# Recognition of ThiS by a helical minibinder

A histidine in a loop of the thiamine biosynthesis protein ThiS, from Saccharospirillaceae, offered a binder both a ring to pack against and a hydrogen-bonding partner. The site around it included a lysine, strands bearing methionines and a leucine, and a more polar region with an asparagine and a serine.

Target sequence: MVTVSFTENLQKHLRCDAVTVKPGTLDEVLAQVFEDYPSLAGYVLDDQGELRKHVMLAIDQQLVQGALPRGQRLDQGSRLHIMQALSGG

Starting binder sequence: SREIIKIVKQIINDINNFIPGDKKSARKTFKKVGDKLDEMEKVIKKMKVPKFAQKQLNFMMDIRNDAPPDSDQTLYDLLDILKFLLSQLQ

Predicted structure:
């Protein structure tokens, strides 16, 4: 399973909690997260499906900003952390 | 790496000590934090540090540069990012 977590301010704002999802590509992992929290998609992704300016993902220790590596695989035991600055936008 | 950890801890301490709801306190803290982010940038440019630290710094500087200089929410956003960065450096 892949563990998906959020910054405390994001959790409080959207009333979301850490979830576990099936391993897969980043695109497949995010789709599972957005099924649980549909409103989160608009806070994380822009209209082009890329990361919004003040959003950063951590896939274990790999940081992702801007262009989303959709086909990158998250294996069993991987951690995805979603960081967002609410004030910037 | 230890120099970066020291600066990160100092910023976390600054944010933990501001007075929530007080615009003057937030503005003073925002300036202290911004100055220390600039200090961290200088240290990173002169040392070999993990790439994730530089990316996190750039992310925080973008947030600082786009935010009102008296925003409690910006300080809390930065605090969350700094706590994550610290956990990855230790």
């Amino acid at each position: 399973m892949v563990t998906v977590s959020f910054t405390e301010n994001l959790q409080k704002h959207l009333r979301c909690d850490a979830v576990t999802v099936k391993p897969g590509t980043l695109d497949e992992v995010l789709a599972q997260v957005f099924e649980d929290y549909p409103s989160l998609a608009g806070y994380v992704l822009d209209d082009q499906g890329e990361l919004r300016k003040h959003v950063m993902l951590a896939i274990d220790q790999q940081l992702v900003q801007g262009a989303l590596p959709r086909g990158q695989r998250l294996d069993q035991g991987s951690r995805l952390h979603i960081m967002q600055a609410l004030s910037g936008g | 790496s230890r120099e970066i950890i020291k600066i990160v801890k100092q910023i976390i301490n600054d944010i933990n000590n501001f007075i929530p709801g007080d615009k003057k306190s937030a503005r003073k803290t925002f300036k202290k934090v911004g100055d220390k982010l600039d200090e961290m940038e200088k240290v990173i440019k002169k040392m070999k540090v993990p790439k994730f630290a530089q990316k996190q710094l750039n992310f925080m500087m973008d947030i600082r540069n786009d935010a009102p200089p008296d925003s409690d929410q910006t300080l809390y956003d930065l605090l969350d990012i700094l706590k994550f960065l610290l956990s990855q450096l230790q």

The binder met this surface with its third and fourth helices. Each variant was made from the current lead, initially the starting design, and compared with it. All complexes were modeled, and all binding outcomes were predicted from them rather than measured.

## 1. F59N

The binder's Phe59, in helix 3, rested against target His54, Val55 and Met56. The F59N variant was predicted to bind far worse. No reliable binding arrangement emerged, probably because a small, polar amide could not replace a broad hydrophobic ring.

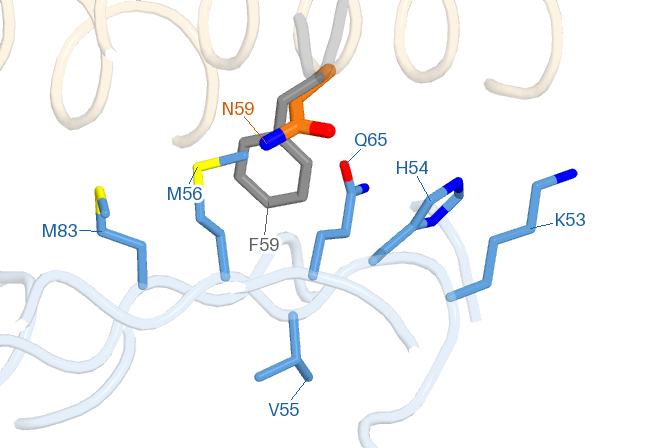
F59N laid onto the lead's pose, with the old side chain gray, the new one orange, and target residues including His54, Val55 and Met56 blue. Throughout, dashed lines are the polar contacts of just the one model drawn; the discussion ignores those that don't recur across predictions.

## 2. F59I

Isoleucine replaced the same ring over target residues 54 to 56. Predicted binding under F59I was severely impaired. The model settled on no clear complex, suggesting that hydrophobicity alone was insufficient: a branched side chain lacks the reach and flat face of phenylalanine.

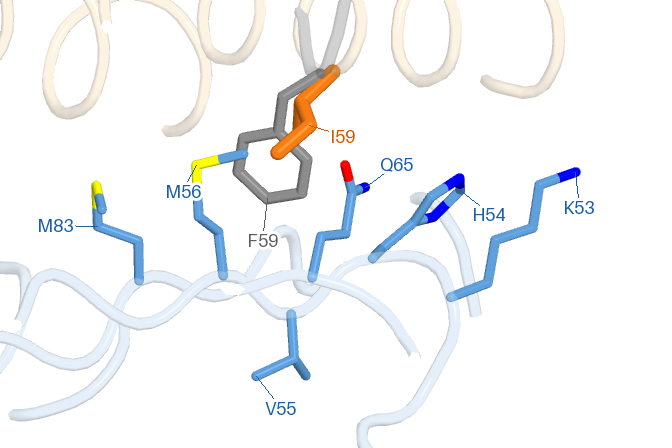
F59I superimposed on the lead's pose beside target His54, Val55, Met56 and Met83.

## 3. F84I

In helix 4, the binder's Phe84 covered Ala58, His81 and Met83 on the target's strands. F84I was expected to make a looser binder. Its placement was uncertain, and the smaller side chain may have been unable to span this patch.

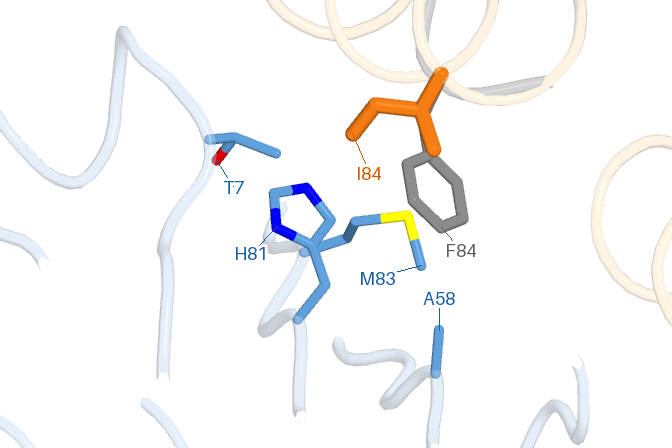
F84I laid onto the lead's pose near target Ala58, His81 and Met83.

## 4. I63T and D66E

The binder's Ile63 packed against target His54 and Ala85. Its Asp66 formed a salt bridge with target Lys53, and both touched and hydrogen-bonded to His54. The variant with I63T and D66E bound worse in the prediction, and its contacts could not be assigned reliably. Threonine offers less nonpolar surface, while glutamate holds the same charge farther out, so either could have disturbed the fit around the histidine.

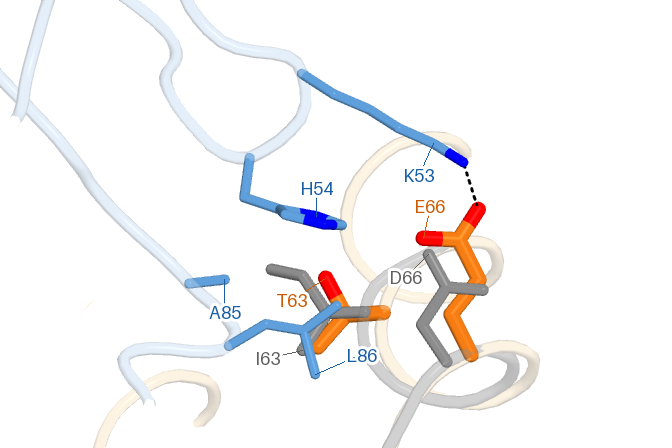
I63T and D66E with target Lys53, His54, Ala85 and Leu86.

## 5. F84W

Tryptophan replaced the binder's Phe84 over target Ala58, His81 and Met83. Predicted binding improved, and this variant became the current lead.

Trp84 kept those partners and also reached target Leu63. Elsewhere, hydrogen bonds were lost from binder Lys55 to the Leu63 backbone and from binder Asp77 to target Asn9. Taken with F84I, the result suggested that this patch rewarded a broad aromatic surface, enough to offset those losses.

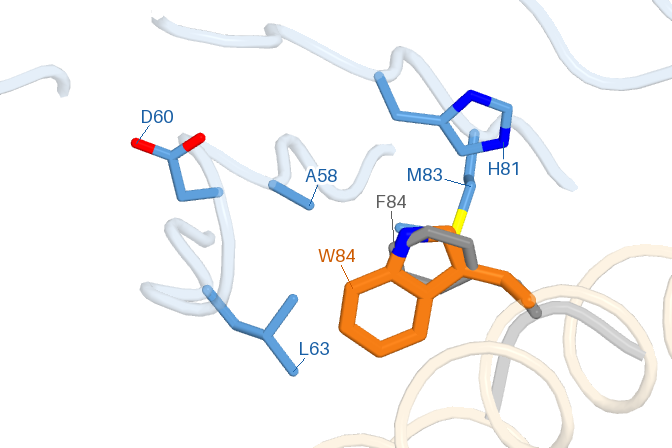
F84W among target Ala58, Leu63, His81 and Met83.

## 6. K55W, I63H and D66L

These substitutions altered the binder's Lys55, which leaned on target Leu63, and its Ile63 and Asp66, which met target His54 and nearby residues. Together they were predicted to give a much looser binder, with no dependable pose. Removing the charged partner of target Lys53 was a plausible cause, although either new ring might also have fitted poorly.

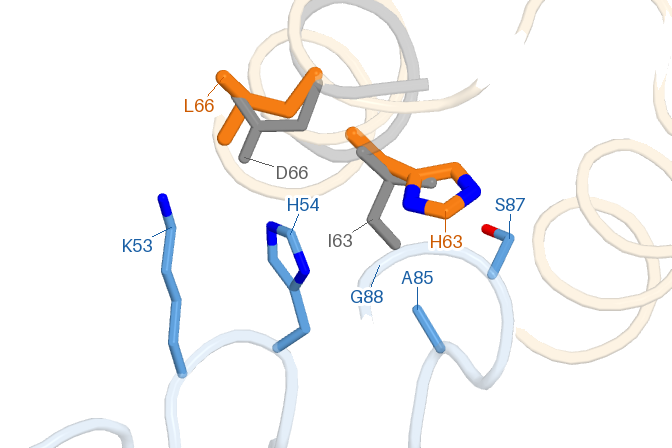
I63H and D66L laid onto the lead's pose near target Lys53, His54 and Ala85.

## 7. Q88T

The binder's Gln88 hydrogen-bonded to target Gln61. The Q88T variant was computed to bind worse. Thr88 still touched Gln61 but made no hydrogen bond, presumably because it was too short. Target Asn9 meanwhile regained its bond to binder Asp77 and lost a hydrogen bond and packing with binder Asp80.

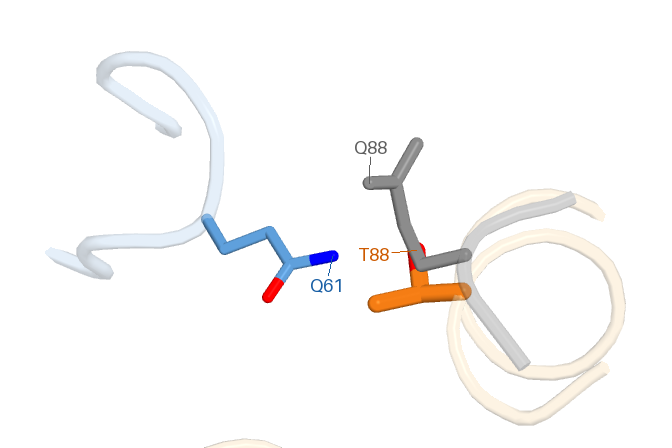
Q88T opposite target Gln61.

## 8. F59R and D62R

Arginines replaced the binder's Phe59, on target residues 54 to 56, and Asp62, which only grazed His54. Modeled binding was greatly impaired, and no convincing complex formed. Loss of the phenyl ring could have sufficed, as in the earlier variants, though added positive charge near target Lys53 may have contributed.

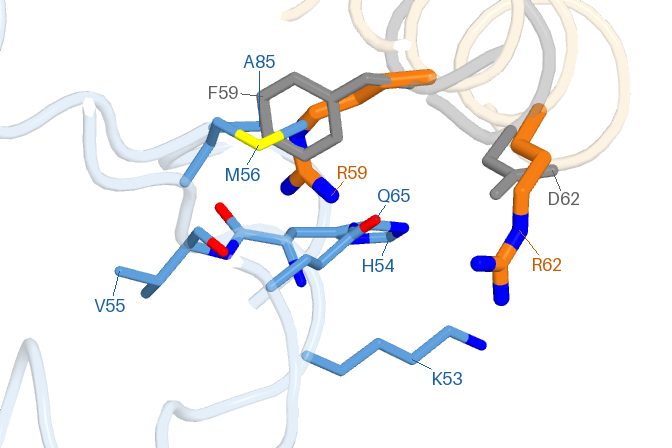
F59R and D62R superimposed on the lead's pose by target Lys53, His54, Val55 and Met56.

## 9. F59Y and D66A

F59Y added a hydroxyl to the ring lying on target residues 54 to 56, while D66A removed the carboxylate that engaged target Lys53 and His54. The pair was expected to loosen binding greatly. The binder could not be placed with confidence. Burying a hydroxyl or losing a salt bridge can each be costly, so tyrosine itself could not be judged.

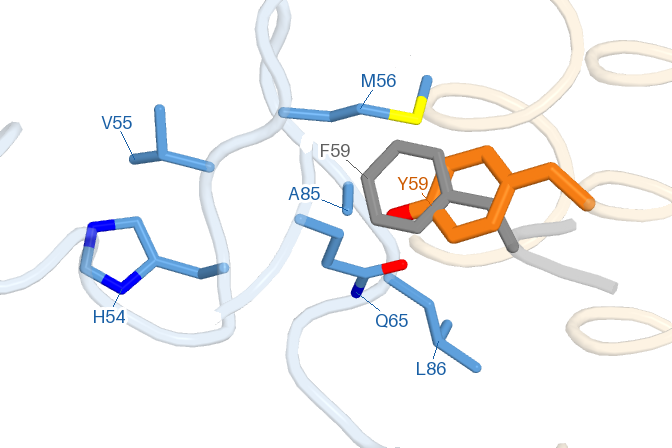
F59Y with target His54, Val55, Met56 and Gln65.

## 10. Q56D and D62H

In the current lead, Gln56 lay against target Leu63 and Met83, and Asp62 brushed target His54. The variant with Q56D and D62H was predicted to bind far worse. It had no well-defined pose. A short, charged side chain beside nonpolar target residues seemed the likelier difficulty, but the histidine's effect was not separated.

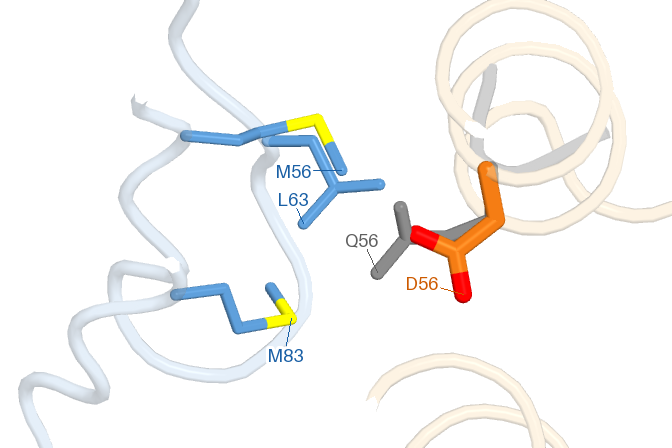
Q56D near target Met56, Leu63 and Met83.

## 11. K55M and Q73M

Methionines replaced the binder's Lys55, on target Leu63, and Gln73, on target Leu86 and Ser87. Computed binding improved, and both substitutions were carried forward.

Each methionine kept its predecessor's partners. Binder Asp77 recovered its hydrogen bond to target Asn9, and binder Asp80 gained packing on target Glu8 and a bond to its backbone. In exchange, Asn9 lost hydrogen bonds to Asp80 and the binder's Tyr76 backbone, along with packing against Asp80. Nonpolar side chains probably suited the two leucines better, though neither substitution could be credited alone.

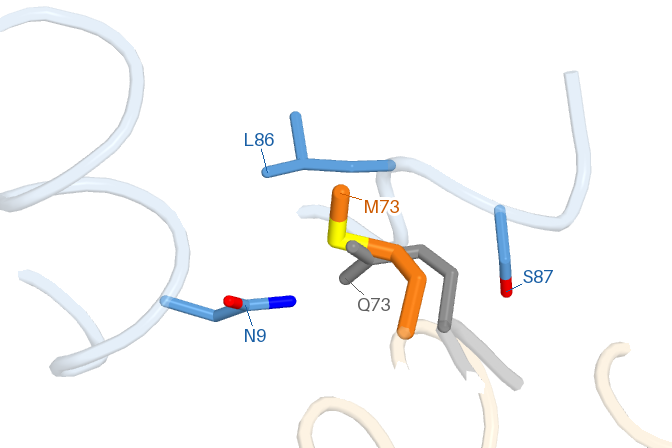
Q73M with target Asn9, Leu86 and Ser87.

## 12. V49D and A67S

Both positions lay in binder loops, where Val49 had no persistent target contact and Ala67 scarcely reached target Ser87. V49D with A67S was predicted to make a tighter binder, which became the current lead.

The new residues were no more engaged than the old. Target Met83 gained packing from binder Phe59 and Trp84 while losing it from Gln56. A small shift in seating was possible, but contacts at the substituted positions did not explain the gain.

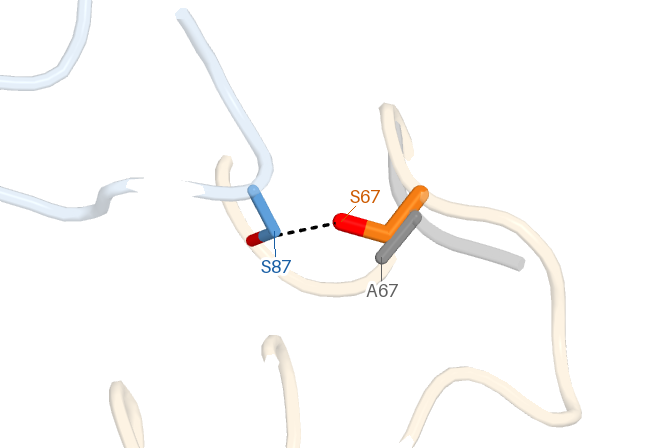
A67S beside target Ser87.

## 13. F59V and D66L

The binder's Phe59 now touched target Met83 as well as residues 54 to 56, and its Asp66 still held target Lys53 and His54. The variant with F59V and D66L bound far worse in the model, without a trustworthy pose. Aliphatic side chains apparently could not stand in for this combination of ring packing and charge pairing.

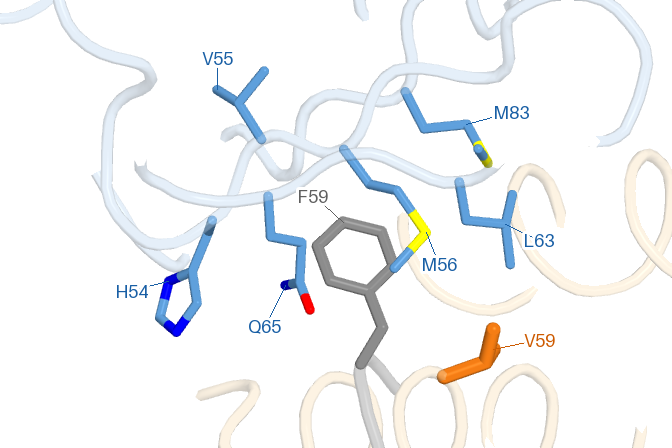
F59V laid onto the lead's pose near target His54, Val55, Met56 and Met83.

## 14. Y76E

The binder's Tyr76 made only glancing contact with target Asn9. Predicted binding under Y76E was severely impaired, and the complex was poorly defined. So slight a contact did not account for the result. Another carboxylate near binder Asp77 and Asp80 and target Glu8 may have been repulsive, or the tyrosine may have supported the binder's fold.

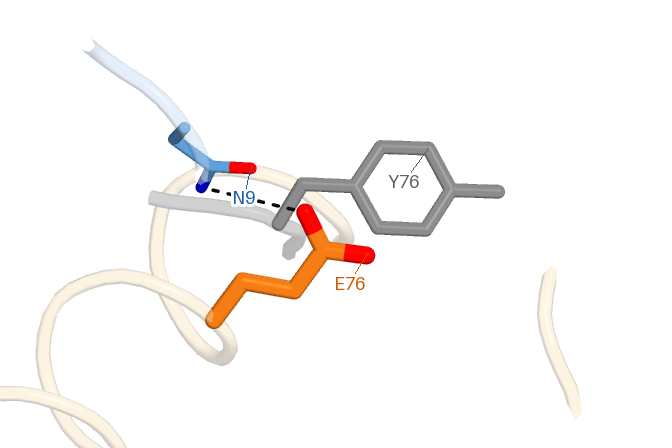
Y76E next to target Asn9.

## 15. M73I and D77Q

The binder's Met73 lay on target Leu86 and Ser87. Its Asp77 touched target Ala85 and hydrogen-bonded to Asn9, Ser87 and the backbone of Leu86 and Ser87. M73I with D77Q was expected to make a looser binder.

Ile73 only skimmed Leu86, Gln77 kept just the Ala85 contact, and binder Thr74 lost its bond to target Ser87. A compact carboxylate can accept hydrogen bonds from several closely spaced donors, so loss of that network was a likely cause, alongside the thinner packing.

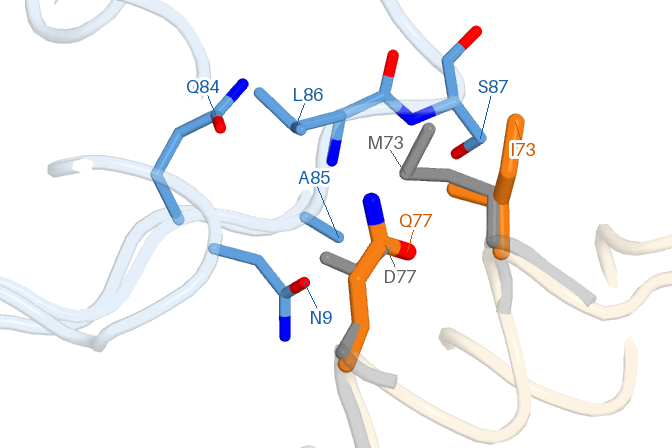
M73I and D77Q with target Asn9, Ala85, Leu86 and Ser87.

## 16. Q56M, D72E and S87E

The binder's Gln56 rested on target Leu63, while its own Asp72 and Ser87 made no lasting contact with the target. The variant combining Q56M, D72E and S87E was predicted to bind better and became the current lead.

Binder Met56 reached both Leu63 and Met83 of the target, and neither glutamate found a steady partner. Fuller nonpolar packing was the simplest explanation, consistent with the variant containing Q56D, although indirect help from the glutamates remained possible.

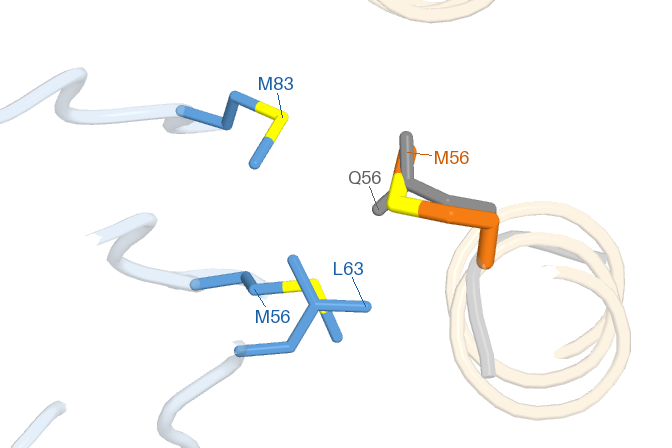
The binder's Q56M facing target Met56, Leu63 and Met83.

## 17. D66N

D66N exchanged the carboxylate that engaged target Lys53 and His54 for a neutral amide of similar size. Modeled binding was impaired. Asn66 made only marginal contact with either residue, having lost both the salt bridge and the hydrogen bond. This single substitution suggested that the charge mattered, and the earlier pair containing D66E left open whether length did too.

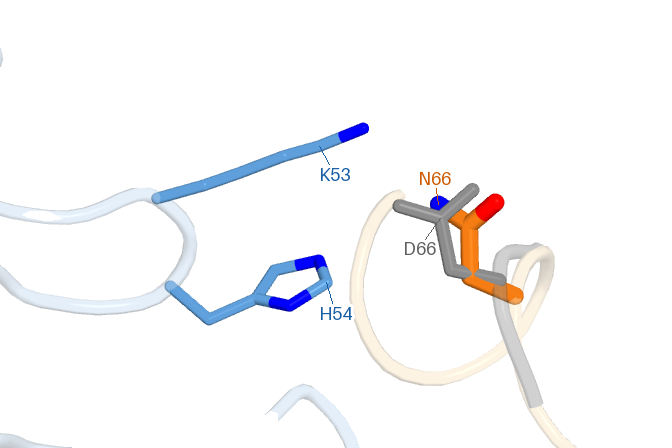
D66N with target Lys53 and His54.

## 18. F52M and M55K

The binder's Phe52 packed against target Gln61 and Leu63, and its Met55 also met Leu63. F52M with M55K was predicted to make a far looser binder.

Neither new residue held a steady target contact, and binder Phe59 lost its packing on target Met83. Earlier leads had accommodated Lys55, which pointed toward loss of the ring, or the two changes together, as the cause.

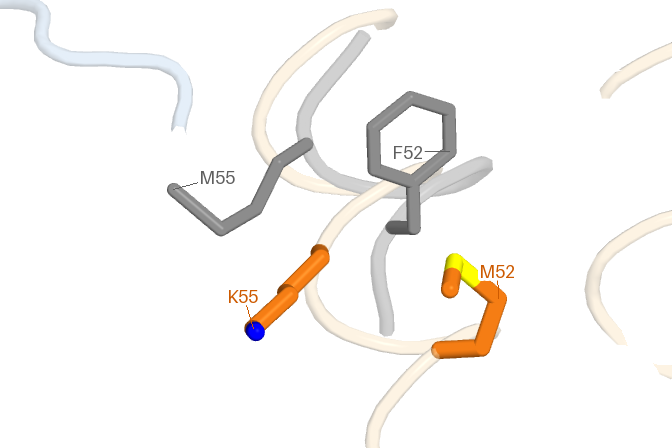
F52M and M55K with the lead laid onto the variant's pose, and no target residue close enough to be drawn.

## The final design and what the site favored

The best design was variant 16, which carried V49D, K55M, Q56M, A67S, D72E, Q73M, F84W and S87E. It was predicted to bind far better than the starting design, with a confidently modeled interface.

Final binder sequence: SREIIKIVKQIINDINNFIPGDKKSARKTFKKVGDKLDEMEKVIKKMKDPKFAQMMLNFMMDIRNDSPPDSEMTLYDLLDILKWLLEQLQ

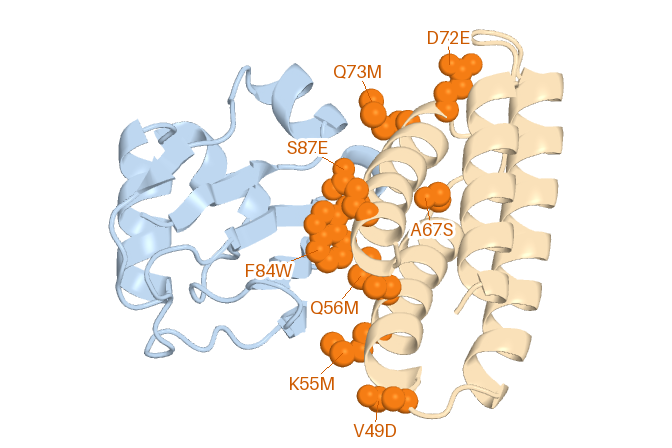
The final complex, with the target pale blue, the binder pale orange, and side chains that differ from the start shown as orange spheres.

The predictions favored aromatic side chains over the target's strands: phenylalanine at binder position 59 against His54, Val55, Met56 and Met83, tryptophan at 84 across Ala58, Leu63, His81 and Met83, and probably phenylalanine at 52. Methionines at binder positions 55, 56 and 73 covered the target's leucines, although each arrived with other substitutions, and binder Ile63 packed against target His54 and Ala85.

Around this nonpolar center, the models favored well-placed polar partners. Binder Asp66 paired with target Lys53 and His54, Asp77 with Asn9 and the Leu86–Ser87 segment, and Gln88 with Gln61. Binder Thr74 and Asp80 added hydrogen bonds but were never varied.

The predictions argued against replacing Phe59, shrinking positions 84 or 88, neutralizing Asp66, or putting glutamate in place of Tyr76, despite its slight contact. Less directly, they also discouraged a negative charge at binder position 56 and the loss of one at 77.